The target, a CoA-binding protein (possibly one domain of it): MIESGADLNGRAGRSAPAVAGDPTTEILKTGRTVAVVGLSSRPHRPSHGVAQYLQSAGYRVIPVNPAETEVLGQKCYARLEDIPEHVDIVDVFRRSEFVPEIVEAAIRIGARSVWMQEGVMHAEAAERGRGAGLVVIVNKCILKEHIKRFRLPAD

The starting binder, a nanobody: QWQLVESGGGLVQAGGSLRLSCTASGFIVSLSNMGWYRQTAGNEREWVALIFPGGVTNYADSVKGRFTISRDNAKNTVYLQMNSLKPEDTAVYYCTADLSTSDVDEPLYWGQGTPVTVSS

The site includes a target loop, Pro43 to Arg45, the helix that follows through Tyr53, and a helical stretch bearing Leu143, Lys144 and Ile147. Target Phe93, Glu118 and Cys141 lie in nearby loops. Numbering runs sequentially along each chain, without an antibody scheme. All structures and binding effects here are computed, and none is measured.

## Variant 1: N58V

The binder bearing N58V is predicted to fall far short of the starting design. Binder Asn58, in CDR2, hydrogen-bonds to target Gln52 and the backbone of target Pro43. Valine's side chain cannot make these bonds, which may be why the variant has no reliable modelled position.

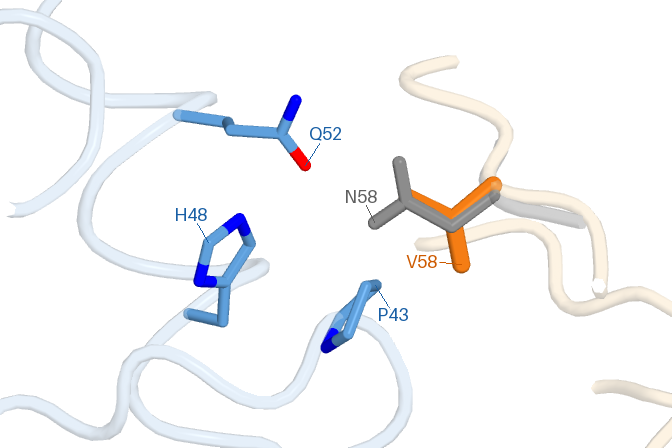
N58V beside target Pro43, His48 and Gln52, with the old side chain gray, the new one orange and target residues blue. Throughout, dashed lines are the polar contacts of just the one model drawn; only those that persist from model to model count as bonds in the text.

## Variant 2: F52Y

F52Y is predicted to be strongly affinity-lowering. In CDR2, Phe52 rests against target Arg45, Pro46 and Gly49. Adding just a hydroxyl leaves the binder's placement uncertain, suggesting a snug spot with little room for a polar group.

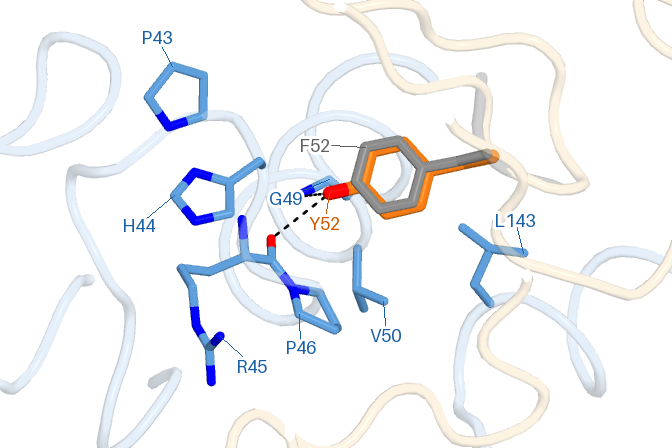
F52Y near target Arg45, Pro46 and Gly49.

## Variant 3: I28L/L31I/G54R

With I28L/L31I/G54R, the computed hold is far looser. In CDR1, Ile28 has no lasting contact, while the Leu31 backbone hydrogen-bonds to target Lys144. CDR2's Gly54 grazes target Tyr53, Leu143 and Ile147. Arginine may crowd them, but no dependable complex emerges to show this.

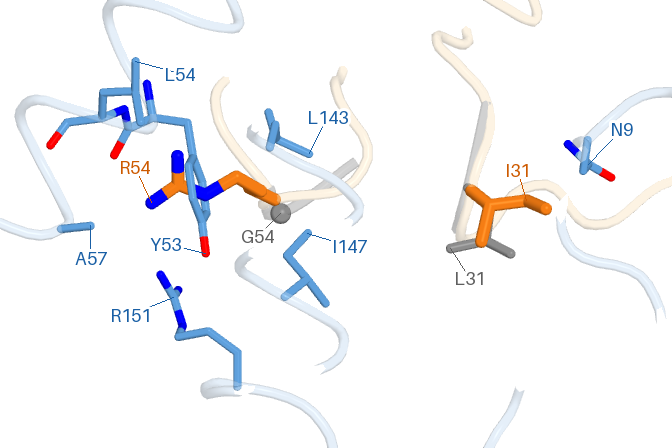
G54R and L31I overlaid on the earlier design's pose, with target Tyr53, Leu143 and Ile147.

## Variant 4: N33S/F52Y/P53M

Judged against the start, N33S/F52Y/P53M has a much looser predicted hold. Originally, binder Asn33 brushes target Pro46 and binder Pro53 leans on target Leu143. The variant cannot be placed reliably, and since F52Y alone does that, we learn little about its companions.

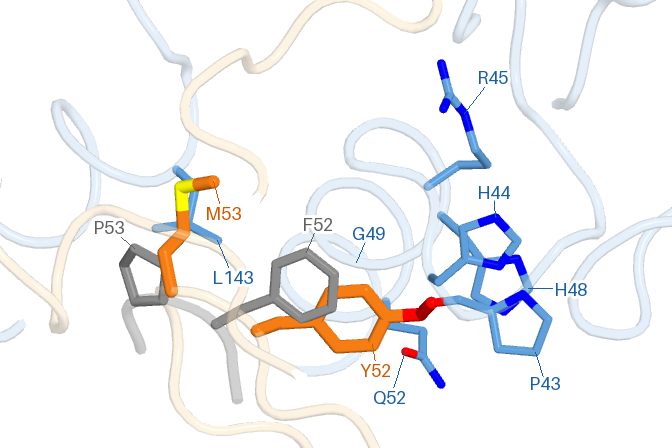
F52Y and P53M near target Arg45, Gly49 and Leu143.

## Variant 5: N33F/F52V/N58D

The binder bearing N33F/F52V/N58D greatly underperforms the start in the predictions. It gains bulk near target Pro46, loses its Phe52 ring, and trades its Asn58 amide for a carboxylate that cannot donate hydrogen bonds. Any of these could explain its unsettled placement.

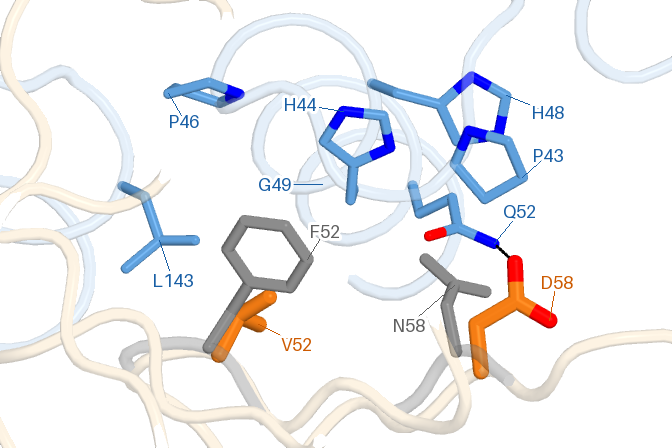
F52V and N58D with target Pro43, Pro46 and Gln52.

## Variant 6: L31T/L50D/D105T

L31T/L50D/D105T is computed to lower affinity sharply. Framework Leu50 sits against target His44, which aspartate only skims. Binder residue 31 loses its backbone bond to target Lys144, and CDR3 residue 105 its faint contact with target Arg45. Placing a charge in a hydrophobic contact may be costly, though that replacement is not isolated.

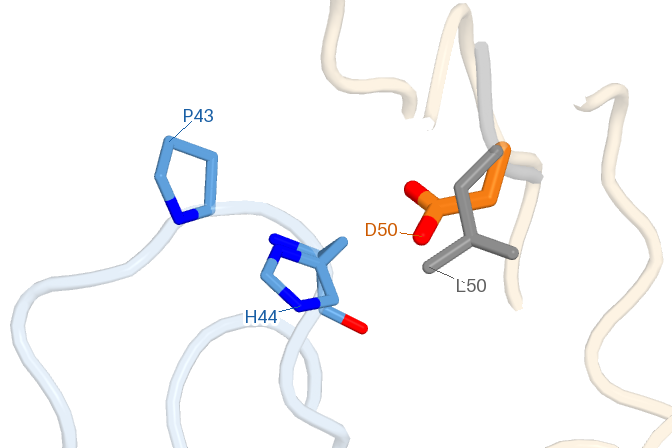
L50D beside target Pro43 and His44.

## Variant 7: P53I

The change is P53I, and the predicted hold is looser. Binder Ile53 keeps proline's contact with target Leu143 and also reaches target Lys144, so contacts do not explain the loss. Proline's rigidity may help shape CDR2.

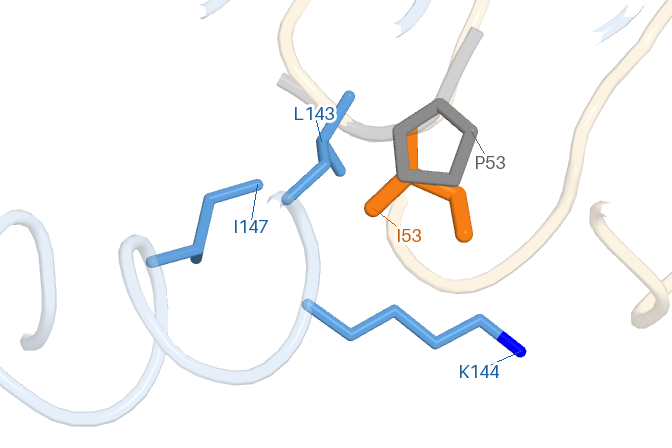
P53I with target Leu143, Lys144 and Ile147.

## Variant 8: G54L

Against the start, the modelled hold of G54L is far looser. Binder Gly54 lies close to target Tyr53 and Ile147, and with leucine there, no trustworthy arrangement appears. The position may lack room or need glycine's backbone flexibility.

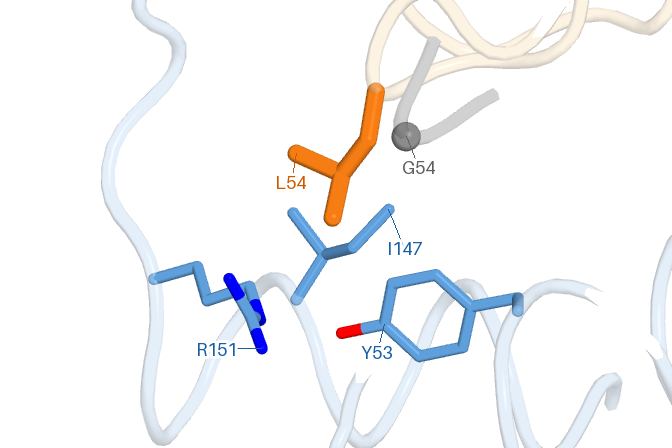
G54L near target Tyr53, Ile147 and Arg151.

## Variant 9: I28T/F52E

The binder bearing I28T/F52E is predicted to do much worse than the start. Its Ile28 has no steady contact to lose, whereas F52E puts a charge where a ring covered target Pro46 and Gly49. That seems the likelier cause, although the new geometry is uncertain.

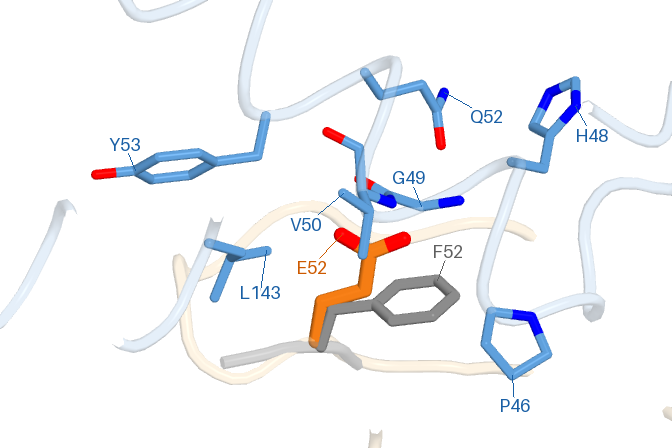
F52E overlaid on the earlier design's pose, with target Pro46, Gly49 and Val50.

## Variant 10: F27T/P53I/V56A

F27T/P53I/V56A is modelled as strongly affinity-lowering. Binder Phe27 makes no persistent contact, but CDR2's Val56 nestles against target Gln52 and Tyr53. Shortening it may compound the cost of P53I, though the variant's contacts cannot be read with confidence.

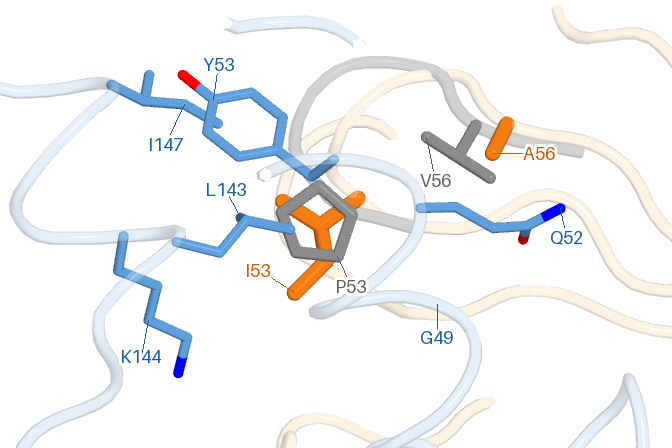
P53I and V56A with target Gln52, Tyr53 and Leu143.

## Variant 11: V104I

With V104I, the predicted hold is neither tighter nor looser. Either side chain at this CDR3 position only brushes target Arg45, so the extra carbon seems to add little. The start remains the best design so far.

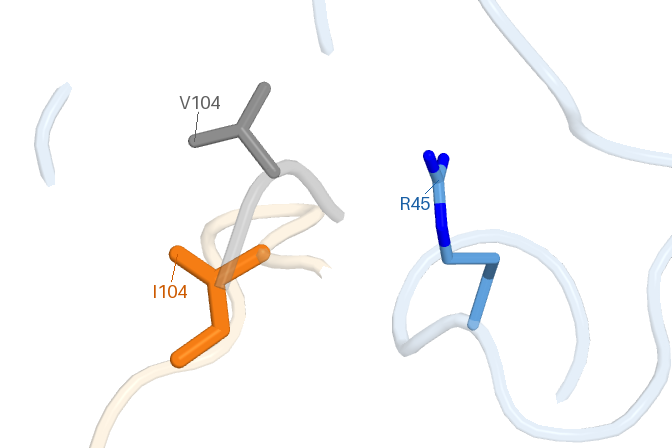
V104I beside target Arg45.

## Variant 12: S100R/T101L/D103E

Judged against the start, S100R/T101L/D103E has a firmer predicted hold. In CDR3, Ser100 only grazes target Pro46 and Glu118, whereas arginine hydrogen-bonds to target Asn139. Binder Leu101 gives up threonine's bond to target Gln117 but stays against target Cys141.

Binder Glu103 keeps aspartate's hydrogen bonds to target Arg45 and Ser47. It adds a salt bridge to that arginine and contact with target Phe93, plausibly through its longer reach. Elsewhere, binder Gly55 and Arg71 engage target Asp155, and binder Val104 meets target Arg95. The three replacements share the credit and are carried forward.

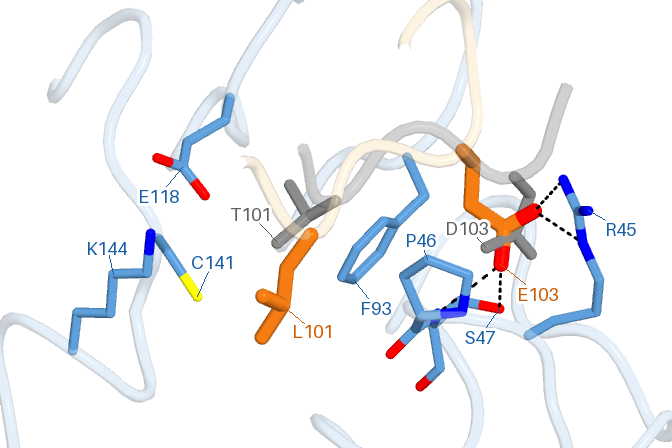
D103E and T101L with target Arg45, Ser47, Phe93 and Cys141.

## Variant 13: G54S/N58G/D98A

The binder bearing G54S/N58G/D98A is predicted to trail the best design so far by a wide margin. Its Ser54 settles against target Tyr53, but its Gly58 loses the bonds to target Pro43 and Gln52, and binder Trp47 and Val56 also lose contact with that pair. D98A removes a light touch on target Pro46. New CDR3 contacts with target Glu118 and Lys144 apparently cannot compensate, consistent with binder Asn58 being an anchor.

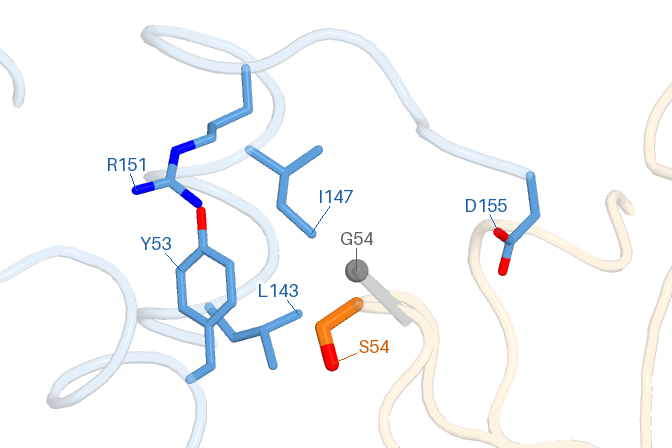
G54S near target Tyr53, Ile147 and Asp155.

## Variant 14: L99S/L108E

L99S/L108E is predicted to be affinity-enhancing. Binder residue 99 bonds to target Lys144 through its backbone with either side chain, and binder residue 108 has no steady contact before or after. The benefit may be indirect, through a shift in CDR3: binder Asp105 gains a salt bridge to target Arg45, while some contacts with target Arg95, Glu118 and Asp155 disappear. Both replacements are kept.

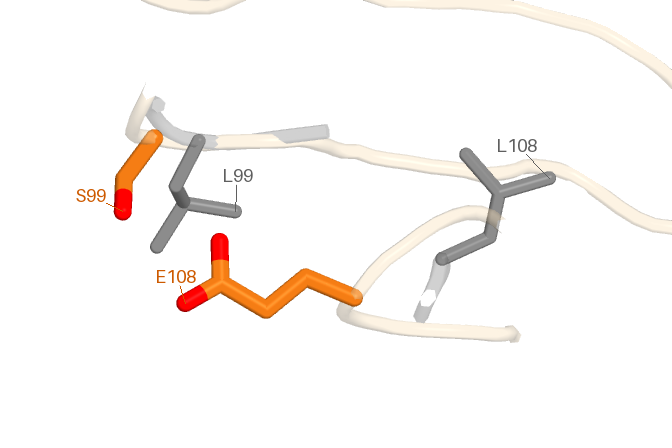
L99S and L108E, with no target residue close enough to draw.

## Variant 15: G54L/D105T

The change G54L/D105T makes the computed hold far looser. Threonine cannot reproduce binder Asp105's salt bridge to target Arg45, and leucine again adds bulk near target Tyr53. No credible complex results, as with G54L alone, so the cost of D105T is unclear.

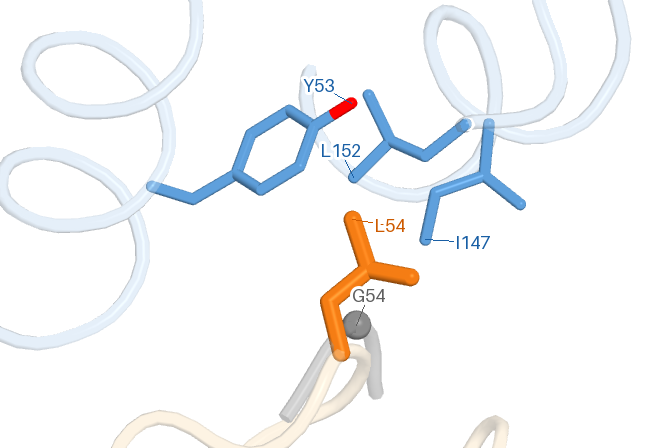
G54L near target Tyr53, Ile147 and Leu152.

## Variant 16: L101T/E103D

Against the best design so far, L101T/E103D has a looser predicted hold. Binder Thr101 still meets target Cys141 but loses contact with target Lys144 and a backbone bond to target Glu118. Binder Asp103 only skims target Arg45 and Serine 47, where glutamate makes a salt bridge and hydrogen bonds. Because binder Arg100 stays, this reversal supports the Leu101 and Glu103 pair without separating them.

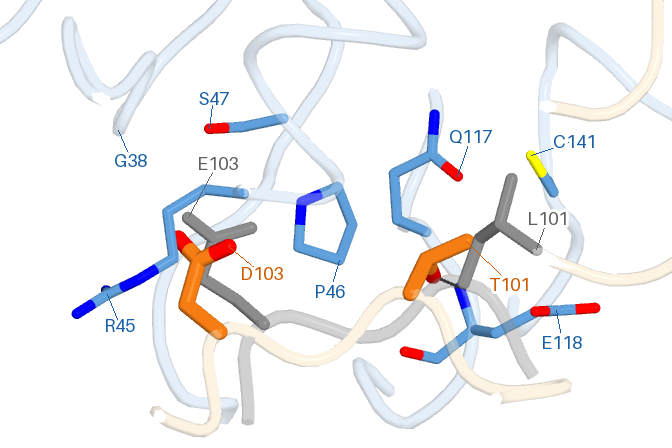
L101T and E103D with target Arg45, Ser47, Glu118 and Cys141.

## Variant 17: V29H

The binder bearing V29H is predicted to outperform the best design so far. Neither side chain at this CDR1 position steadily touches the target. However, nearby binder Leu31 now lies against target Lys144, Ile147 and Lys148, where the lysines' hydrocarbon stems suit a leucine. Histidine may therefore act by repositioning its loop. V29H is carried forward.

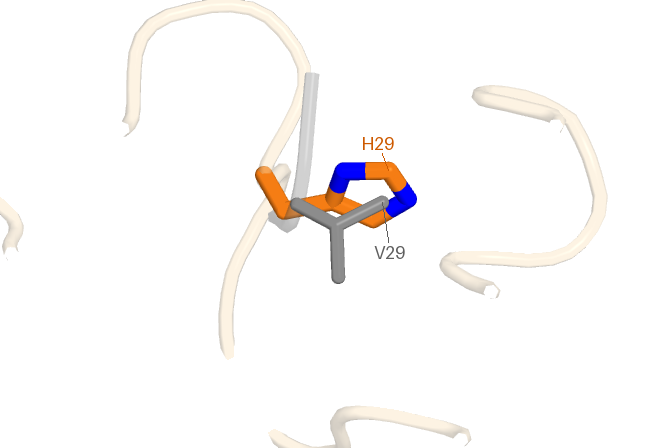
V29H, with no target residue close enough to draw.

## Variant 18: L101T/E103D/D105G

L101T/E103D/D105G is computed to be affinity-lowering. Binder Thr101 adds a hydrogen bond to target Glu118 but loses target Lys144, and binder Asp103 retains target Ser47 but misses target Phe93. Target Arg45 loses its salt bridge from binder Asp105 and its backbone bond from binder Val104, though it gains one from Asp103. The new bonds seem not to offset the lost packing and charge pairing, and the variant is dropped.

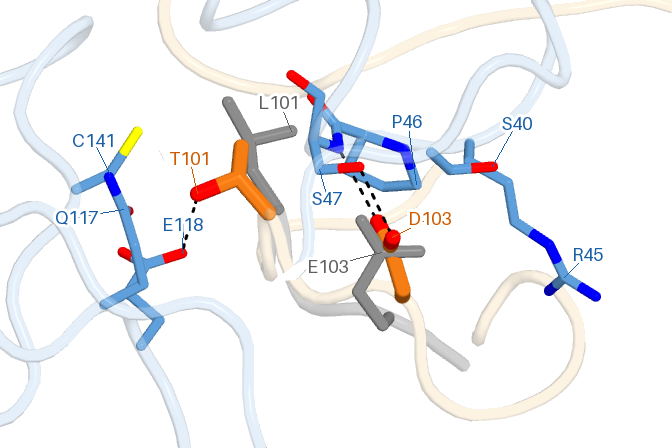
E103D and L101T near target Arg45, Ser47, Glu118 and Cys141.

## What this target favors

The best design overall carries V29H/L99S/S100R/T101L/D103E/L108E. Its interface is confidently modelled, and its predicted binding is far better than the start's.

Its sequence: QWQLVESGGGLVQAGGSLRLSCTASGFIHSLSNMGWYRQTAGNEREWVALIFPGGVTNYADSVKGRFTISRDNAKNTVYLQMNSLKPEDTAVYYCTADSRLSEVDEPEYWGQGTPVTVSS

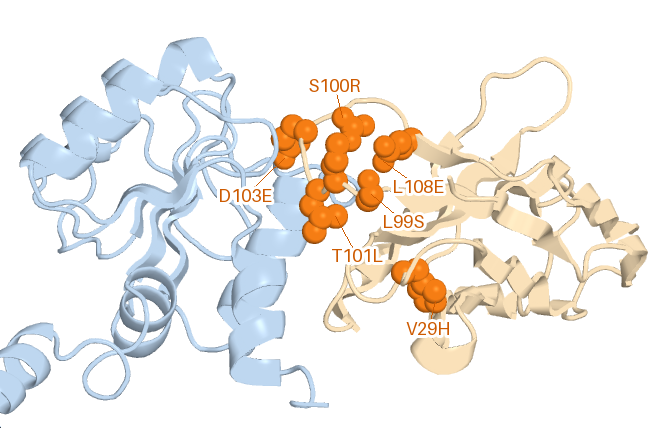
The whole final complex, with the target pale blue, the binder pale orange and side chains that differ from the start as orange spheres.

The predictions favor leaving the binder's CDR2 face intact: an aromatic Phe52 over target Pro46 and Gly49, the Asn58 amide bonded to target Pro43 and Gln52, a rigid Pro53 against target Leu143, and glycine at binder position 54. Binder Trp47, Leu50 and Val56 supply hydrophobic contacts around them.

In CDR3, they favor a hydrophobic Leu101 against target Cys141 and Lys144, paired with the long, acidic Glu103 at target Arg45, Ser47 and Phe93. Binder Asp105 complements that arginine's charge. Residues without steady contacts can matter too, as binder His29 appears to help Leu31 reach the target helix.

The predictions argue against bulk at binder position 54, a hydroxyl on the ring at 52, isoleucine at 53, loss of the amide at 58, and returning 101 and 103 together to threonine and aspartate. Acidic side chains at binder positions 50 and 52 also look unfavorable, though they appear only alongside other replacements.